Biochemist: How does a small helical protein grip a surface where greasy aromatic and methionine side chains lie among hydroxyls, charges and exposed backbone? Our target is the Large polyvalent protein associated domain-containing protein from Clostridia, possibly just one domain of it.

The target sequence is: MKIKIYQISTEKDKRNLLFMGFEFTQRHGGVDPTEYELVFEGEVEAKHLETVYYIFNTSSEMPAGYRGRSLSVSDVVVTEDGAFFCDSFGFTKLLEEFNVREGV

The starting minibinder, 89 residues long, is: NSSFLIELVLEIIKEILDLARRFPEINKENIERIKEKLRKQIKKMSKEEIEIVLEEIKEIKEKEKDPPALEQLAEIKEIAEEVLKEAEQ

The two are predicted to dock like this:
Amino acid sequence: MKIKIYQISTEKDKRNLLFMGFEFTQRHGGVDPTEYELVFEGEVEAKHLETVYYIFNTSSEMPAGYRGRSLSVSDVVVTEDGAFFCDSFGFTKLLEEFNVREGV
Amino acid sequence: NSSFLIELVLEIIKEILDLARRFPEINKENIERIKEKLRKQIKKMSKEEIEIVLEEIKEIKEKEKDPPALEQLAEIKEIAEEVLKEAEQ
């Protein structure tokens, strides 16, 4: 599948939400794309998001072009089907549009 | 506000245990990164707040059955106790 992976920038994390789950994030203002940076864009051999999680957490080397931390809680994976928040128990589909370059 | 910091710390603990229960070997590196965030937040707490967290850890331990999660909980307890000891100096 074709994916983009976004991670909260530690310099932009004014709300201290890096590594926090979806429910906590929603109680504290929700997912804000302006706090994120693109860390990977490419195609991966995966049919499910849990396989994507496995790939970016078990490889001795990250796939070519990967610029971030291991895929973790608070990260967002964008696919053809939408944007998905990485929670501690799985992925949650975001109901709002996730666009990191929005607001210029 | 002390209630926000306690809420944040307890949520971080919950996140670590969830990761340990699911995929302890896969999540090893992520757990260590999240424990670094945990340590930084506990260092901001008062002695009273840390004692509240330690009591909650005790209650969680009584209910937790997953060996990888129990191991992480023991390490989390050590982090909180280390910070508490430093605050008493």
């Amino acid at each position: 599948m074709k994916i983009k992976i976004y991670q909260i920038s530690t310099e932009k994390d004014k709300r201290n939400l890096l590594f926090m789950g979806f429910e906590f994030t929603q109680r504290h203002g929700g997912v804000d794309p302006t706090e994120y940076e693109l860390v990977f864009e490419g195609e991966v051999e995966a049919k499910h998001l849990e396989t994507v999680y496995y790939i970016f957490n078990t490889s001795s080397e990250m796939p070519a072009g990967y610029r971030g931390r291991s895929l973790s809680v608070s990260d967002v994976v964008v696919t053809e089907d939408g944007a998905f928040f990485c929670d501690s128990f799985g992925f949650t589909k975001l109901l709002e549009e996730f666009n990191v370059r929005e607001g210029v | 506000n002390s209630s926000f910091l306690i809420e944040l710390v307890l949520e971080i603990i919950k996140e670590i245990l969830d990761l340990a229960r699911r995929f302890p070997e896969i999540n090893k590196e992520n757990i260590e990164r999240i424990k670094e965030k945990l340590r930084k937040q506990i260092k901001k707490m008062s002695k009273e707040e840390i004692e509240i967290v330690l009591e909650e850890i005790k209650e969680i331990k009584e209910k937790e059955k997953d060996p990888p999660a129990l191991e992480q909980l023991a390490e989390i307890k050590e982090i909180a106790e280390e910070v508490l000891k430093e605050a008493e100096q």

Structural biologist: It has to cover nonpolar surface while giving partners to the polar groups it buries. All structures here are predicted, and effects on binding come from scoring those models, not from measurement.

Biochemist: Binder R33, in helix 2, rests against target F19. What does R33I do?

Structural biologist: It brings a large predicted loss. Isoleucine still meets F19, but hydrogen bonds from binder D18 to target S88 and binder E29 to target S70 disappear. Arginine may help hold the wider interface in register.

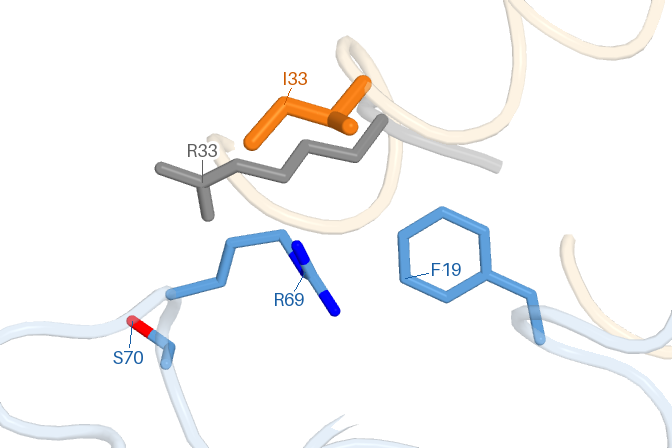
R33I near target F19, R69 and S70, with the old side chain gray, the new one orange and target residues blue. Throughout, dashed lines are the polar contacts of just the one model drawn; some don't hold up in repeat predictions, and the text doesn't count them.

Biochemist: Binder E7 touches target F24 and forms a salt bridge with R27, while binder I34 meets target F19. What about E7L/I34V?

Structural biologist: The calculation disfavors it. V34 still reaches F19, but L7 has no steady partner, and binder F4 leaves target F24. The lost salt bridge or the smaller valine could be responsible. The starting design remains our baseline.

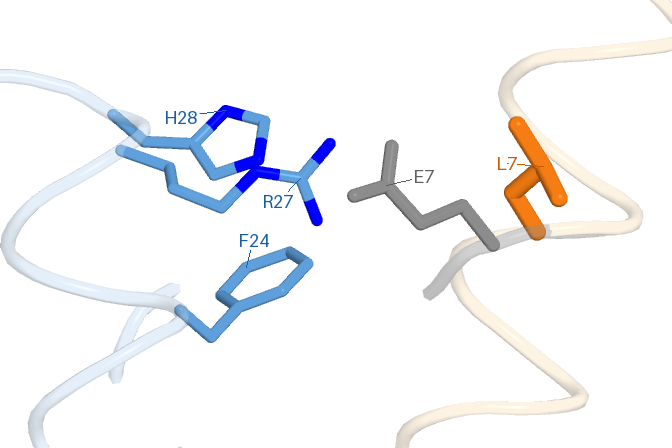
E7L near target F24, R27 and H28.

Biochemist: S2M/F4Y changes a binder loop serine with no steady contact and a helix 1 ring lying against target F24 and H28. How does it fare?

Structural biologist: It is predicted to bind better and becomes the baseline. Y4 keeps both partners and M2 finds none, so the contacts don't explain the gain or assign it to either mutation.

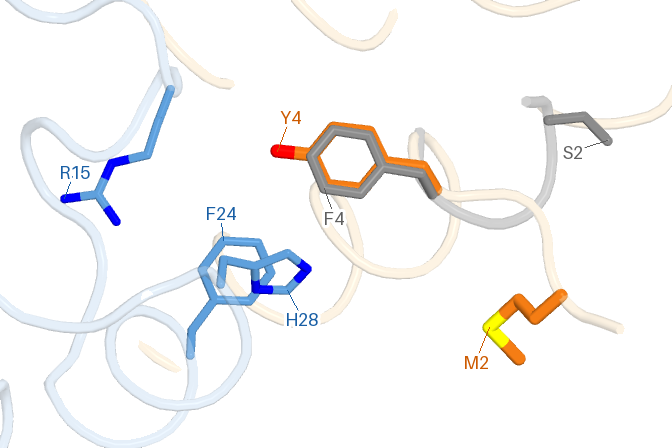
S2M/F4Y with target R15, F24 and H28.

Biochemist: Binder I12 contacts target M20. And I12M?

Structural biologist: That variant is inferior by the score. M12 still meets M20, while binder K37 loses target F19. Perhaps the longer side chain shifts how the helices sit.

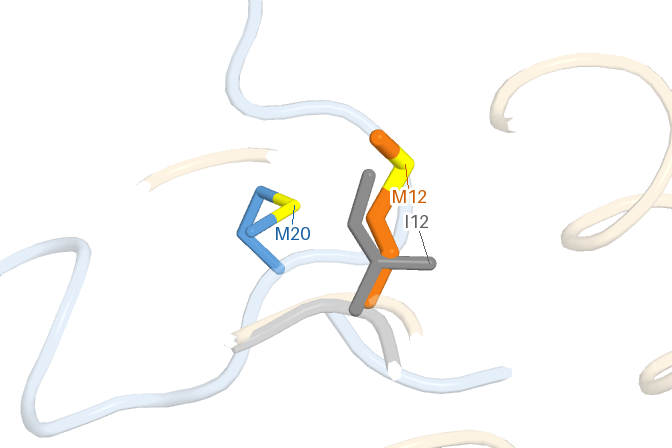
I12M beside target M20.

Biochemist: Binder L8 lies against target M20 and F24, and binder N27 hydrogen-bonds to target Y53. What happens with L8P/N27K?

Structural biologist: It is predicted to destabilize the complex greatly. P8 retains only F24, and K27 trades Y53 for target N57, T58 and the S59 backbone. Proline probably distorts helix 1, though losing the Y53 bond may matter too.

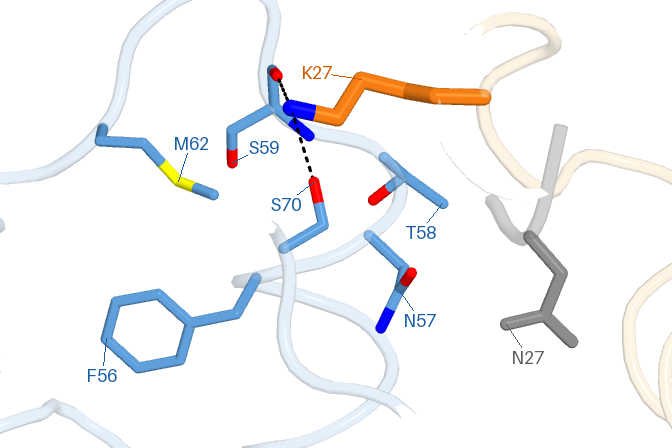
N27K near target N57, T58 and S59, with the old binder overlaid on the new pose.

Biochemist: Binder E59, in helix 3, has no lasting contact with the target. Does E59K matter?

Structural biologist: The score is essentially unchanged, and the baseline stays. Lysine finds no partner either, so the charge reversal is probably too remote to count.

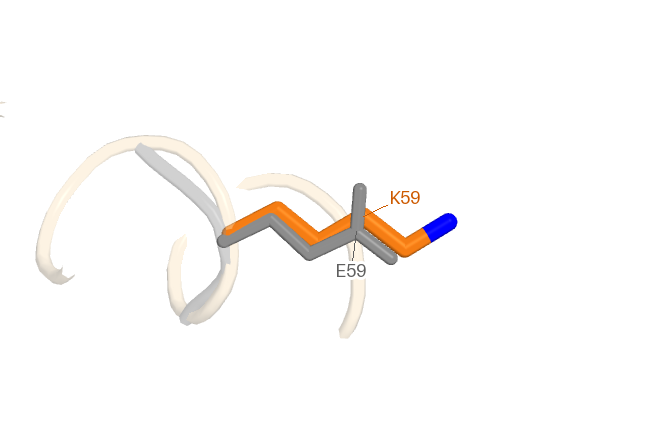
E59K, with no target residue close enough to draw.

Biochemist: Binder L19 touches target V73 and S88; binder R22 pairs with target E50 and leans on F89. What about L19K/R22K?

Structural biologist: It is predicted to bind worse. K19 only grazes target Y53, S72 and V73, and K22 keeps F89 without the salt bridge. Binder D18 also loses S88. A charge plausibly suits leucine's nonpolar site poorly, but the two effects aren't separated.

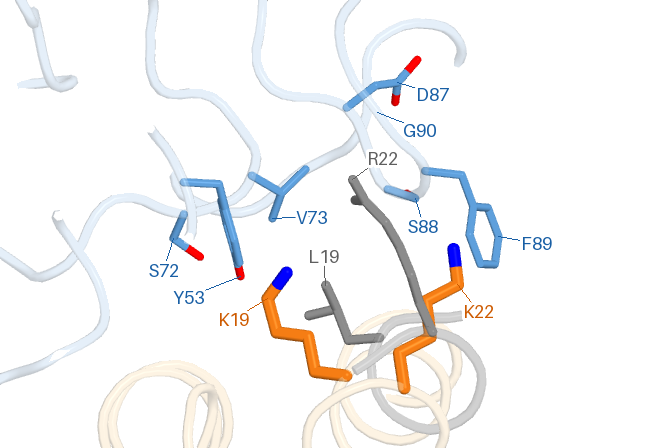
L19K/R22K near target Y53, V73, S88 and F89.

Biochemist: Binder Y4 sits against target F24 and H28. How does Y4N compare?

Structural biologist: It gives a predicted loss. N4 holds no steady contact, which suggests that reaching those rings takes a large side chain such as tyrosine or phenylalanine.

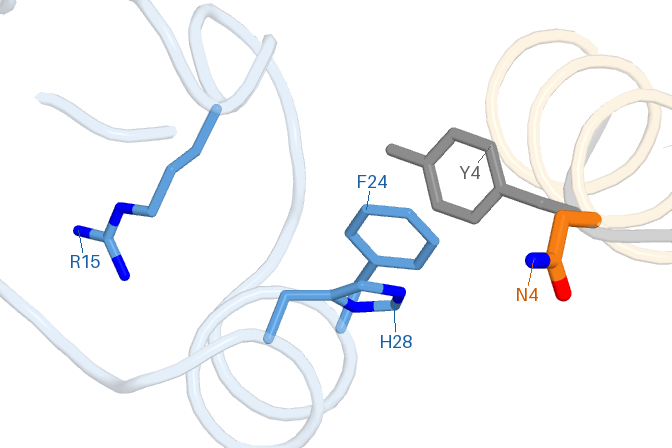
Y4N with target R15, F24 and H28.

Biochemist: Binder I12 meets target M20, and binder Q41, in helix 2, hydrogen-bonds to target N16. What does I12G/Q41L do?

Structural biologist: It is favored by the calculation, and both mutations carry forward. Each new residue only brushes its old partner. However, binder Y4 now bonds to the target R15 backbone, binder E7 exchanges target R27 for a hydrogen bond to H28, and binder L8 reaches target N16. Less bulk at position 12 may let helix 1 settle differently, although Q41L could contribute.

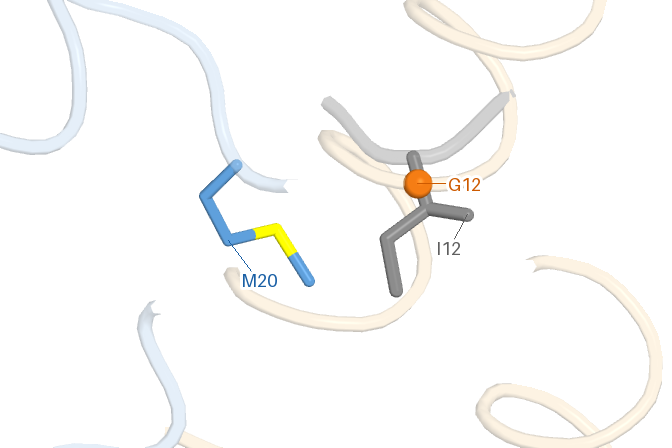
I12G beside target M20.

Biochemist: Binder L19 contacts target V73 and S88, and binder N27 bonds to target Y53. What of L19D/N27M?

Structural biologist: It is far inferior by the score. The binder cannot be placed reliably, so there are no new contacts to interpret. Burying a carboxylate and removing a hydrogen-bonding amide could both be costly.

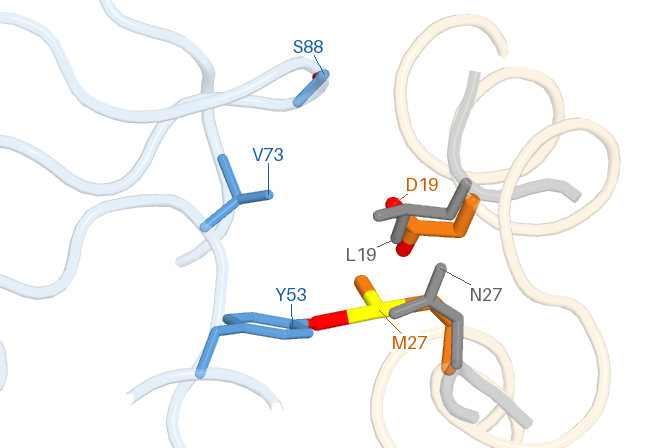
L19D/N27M with target Y53, V73 and S88.

Biochemist: And N27W alone, replacing that same partner of target Y53?

Structural biologist: The calculation strongly disfavors it. Tryptophan touches Y53 without the hydrogen bond, and binder N30 loses its bond to target N57. This polar cluster seems to need a compact amide more than extra surface.

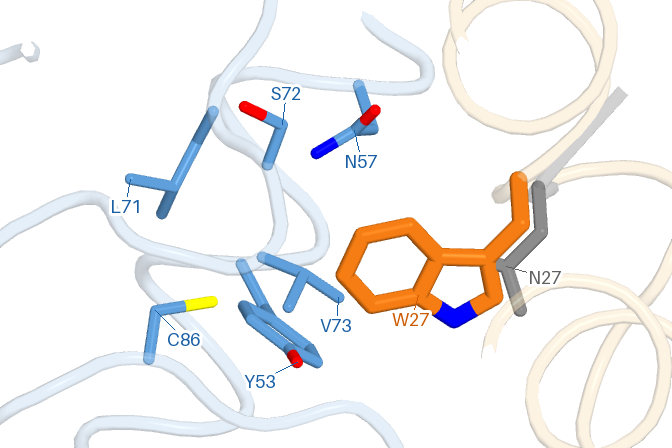
N27W near target Y53, N57 and S72.

Biochemist: Binder L8 now touches target N16, M20 and F24; binder R22 engages target E50, F89 and the S88 backbone. How about L8V/R22N?

Structural biologist: It is predicted to destabilize the complex. V8 loses M20, and N22 retains just a glancing contact with F89. Shorter reach at either position might explain it.

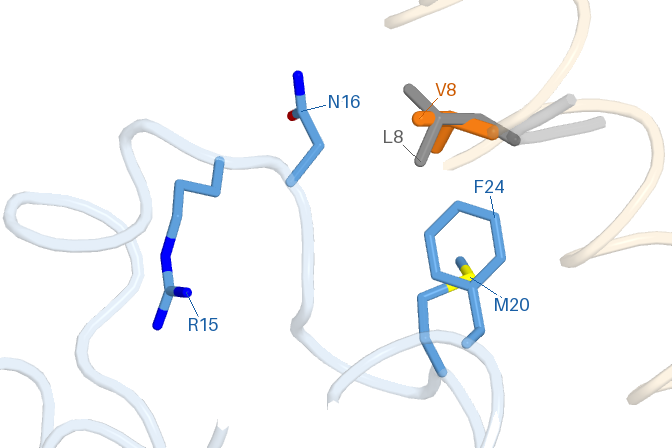
L8V near target N16, M20 and F24.

Biochemist: G12S/R22D replaces the same arginine, along with the binder glycine that skims target M20. What is the result?

Structural biologist: It is about level by the score, so the baseline stands. S12 skims M20 too, while D22 hardly reaches target S88 and has no salt bridge. Unless serine compensates, R22 looks dispensable, which points toward L19K and L8V in the earlier pairs.

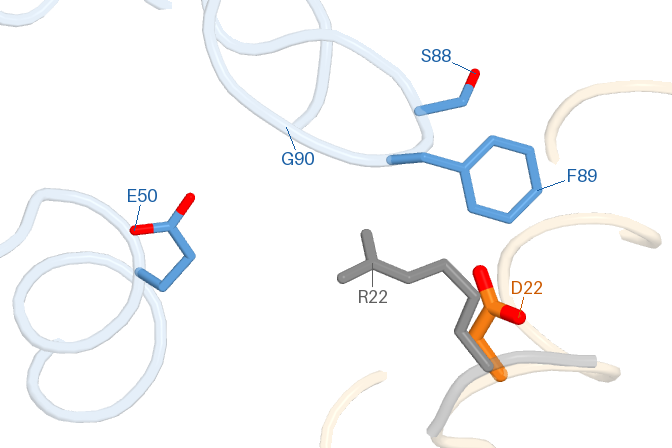
R22D near target E50, S88 and F89.

Biochemist: Binder E15 hydrogen-bonds to target S88 and the G21 backbone, close to D87. Binder I26 rests on target Y54 and T58. What does E15D/I26K do?

Structural biologist: It is predicted to bind much worse. D15 keeps G21 and the like-charged neighbor D87 but loses S88; K26 keeps only Y54. Poorly compensated repulsion or poorer packing by lysine could each contribute.

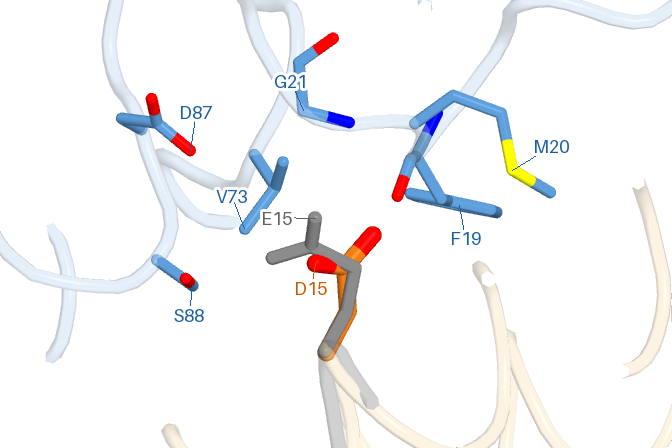
E15D near target G21, D87 and S88.

Biochemist: Binder I34 lies against target F19. What about I34D?

Structural biologist: The predicted loss is large. Aspartate remains against F19, while binder L8 loses target M20 and binder L19 loses target V73. Stripping water from a carboxylate to press it onto a phenyl ring is probably expensive.

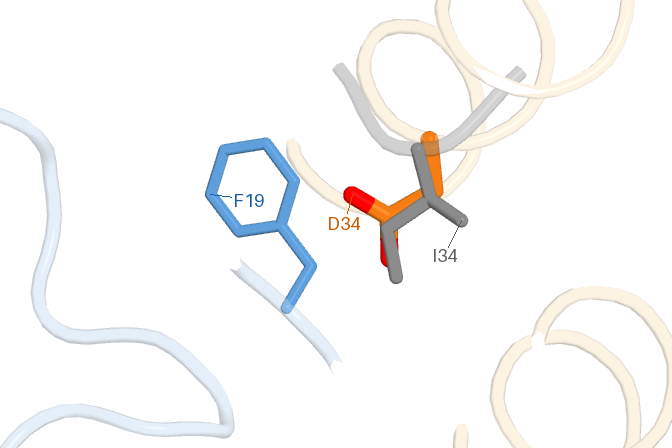
I34D beside target F19.

Biochemist: Binder E29 hydrogen-bonds to target S70. How does E29P fare?

Structural biologist: The calculation is roughly indifferent, and E29 stays. Proline makes no steady contact, so that bond seems to add little. Its place early in helix 2 may make proline tolerable.

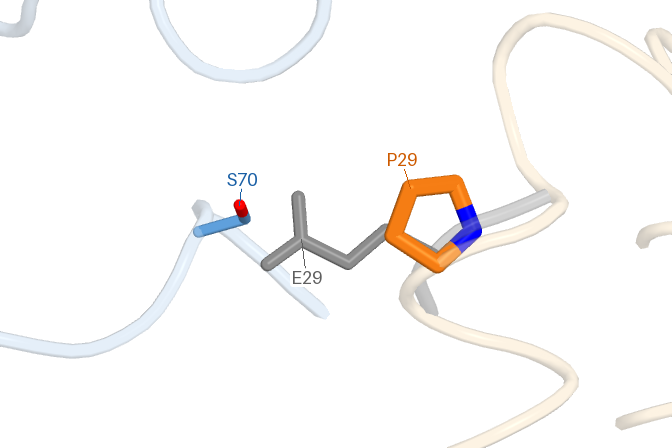
E29P beside target S70.

Biochemist: What about I26H, at the binder position touching target Y54 and T58?

Structural biologist: It is heavily disfavored by the calculation. Histidine meets target N57 and T58 and bonds to the T58 backbone, but leaves Y54. Binder N27 and N30 also lose interactions with target Y53. The new bond apparently cannot replace isoleucine's nonpolar fit.

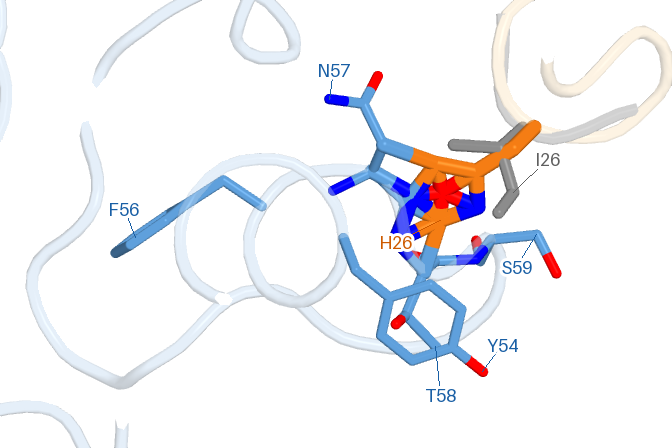
I26H near target Y54, N57 and T58, with the old binder overlaid on the new pose.

Biochemist: And E15V, where the binder's glutamate bonds to target G21 and S88 beside D87?

Structural biologist: That is a predicted gain and becomes the baseline. Valine gives up both hydrogen bonds and nestles against target V73 and S88. It probably helps by adding nonpolar contact and removing a repulsion that aspartate preserves.

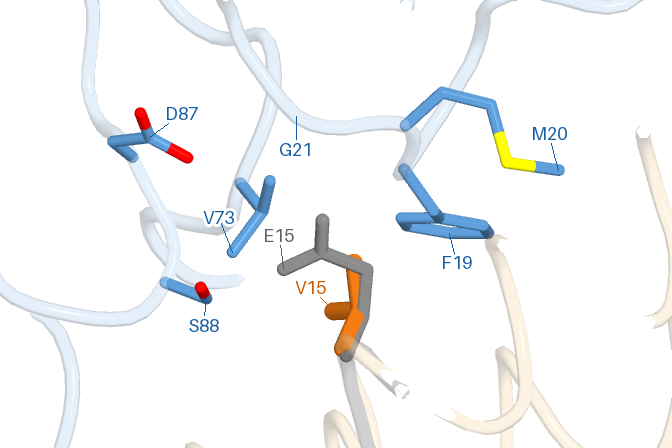
E15V near target V73, D87 and S88.

Biochemist: Binder E11 lies along target M20 and F24 and bonds to the G21 backbone; binder N27 bonds to target Y53. What does E11M/N27I do?

Structural biologist: It is predicted to destabilize the complex severely. M11 retains only F24, and I27 scarcely reaches Y53. Both lose hydrogen bonds, but since every variant replacing N27 fares badly, the cost of E11M itself is uncertain.

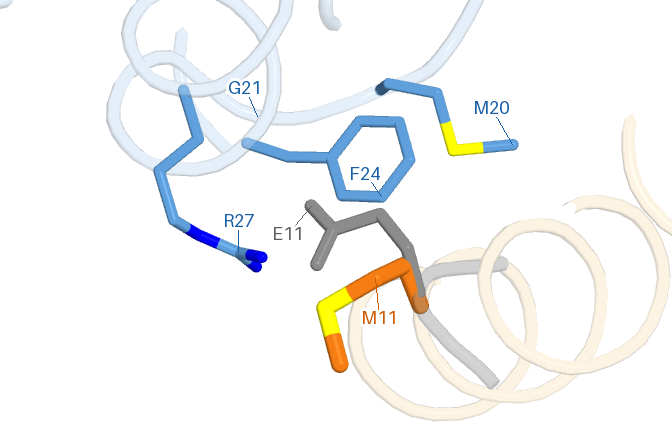
E11M near target M20, G21 and F24.

Biochemist: Which design comes out best overall?

Structural biologist: The one carrying S2M/F4Y/I12G/E15V/Q41L. It is far superior to the start by the score, and its interface is predicted with confidence.

Its sequence is: NMSYLIELVLEGIKVILDLARRFPEINKENIERIKEKLRKLIKKMSKEEIEIVLEEIKEIKEKEKDPPALEQLAEIKEIAEEVLKEAEQ

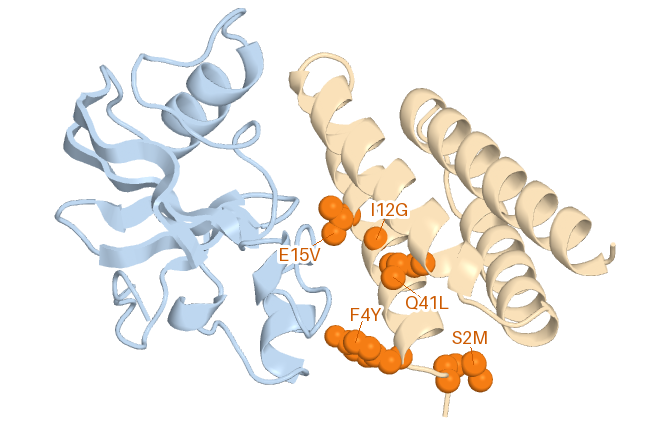
The final complex, with the target pale blue, the binder pale orange and side chains that differ from the start as orange spheres.

Biochemist: So what does this target want from a binder?

Structural biologist: The predictions favor two helices that combine nonpolar contact with well-placed amides. On helix 1, they favor an aromatic residue at position 4 against target F24 and H28, and probably leucine's reach at 8 toward target M20. Uncharged aliphatic residues at 15 and 19 suit target V73. A small residue at 12 looks useful, though its gain comes paired with Q41L.

On helix 2, they favor isoleucine at 26 against target Y54 and T58, asparagine at 27 for target Y53, and arginine at 33 with a nonpolar residue at 34 over target F19. Binder E11, N30 and K37 bond to the target backbone in the model, though none is varied alone.

The calculations argue against an acid beside target D87 or F19, a charge at binder position 19, a longer side chain at 12, proline at 8 and any of these replacements for N27, although several of those warnings rest on paired mutations. Binder positions 22, 29 and 59 appear more forgiving, so a salt bridge or hydrogen bond in a model is not always worth protecting.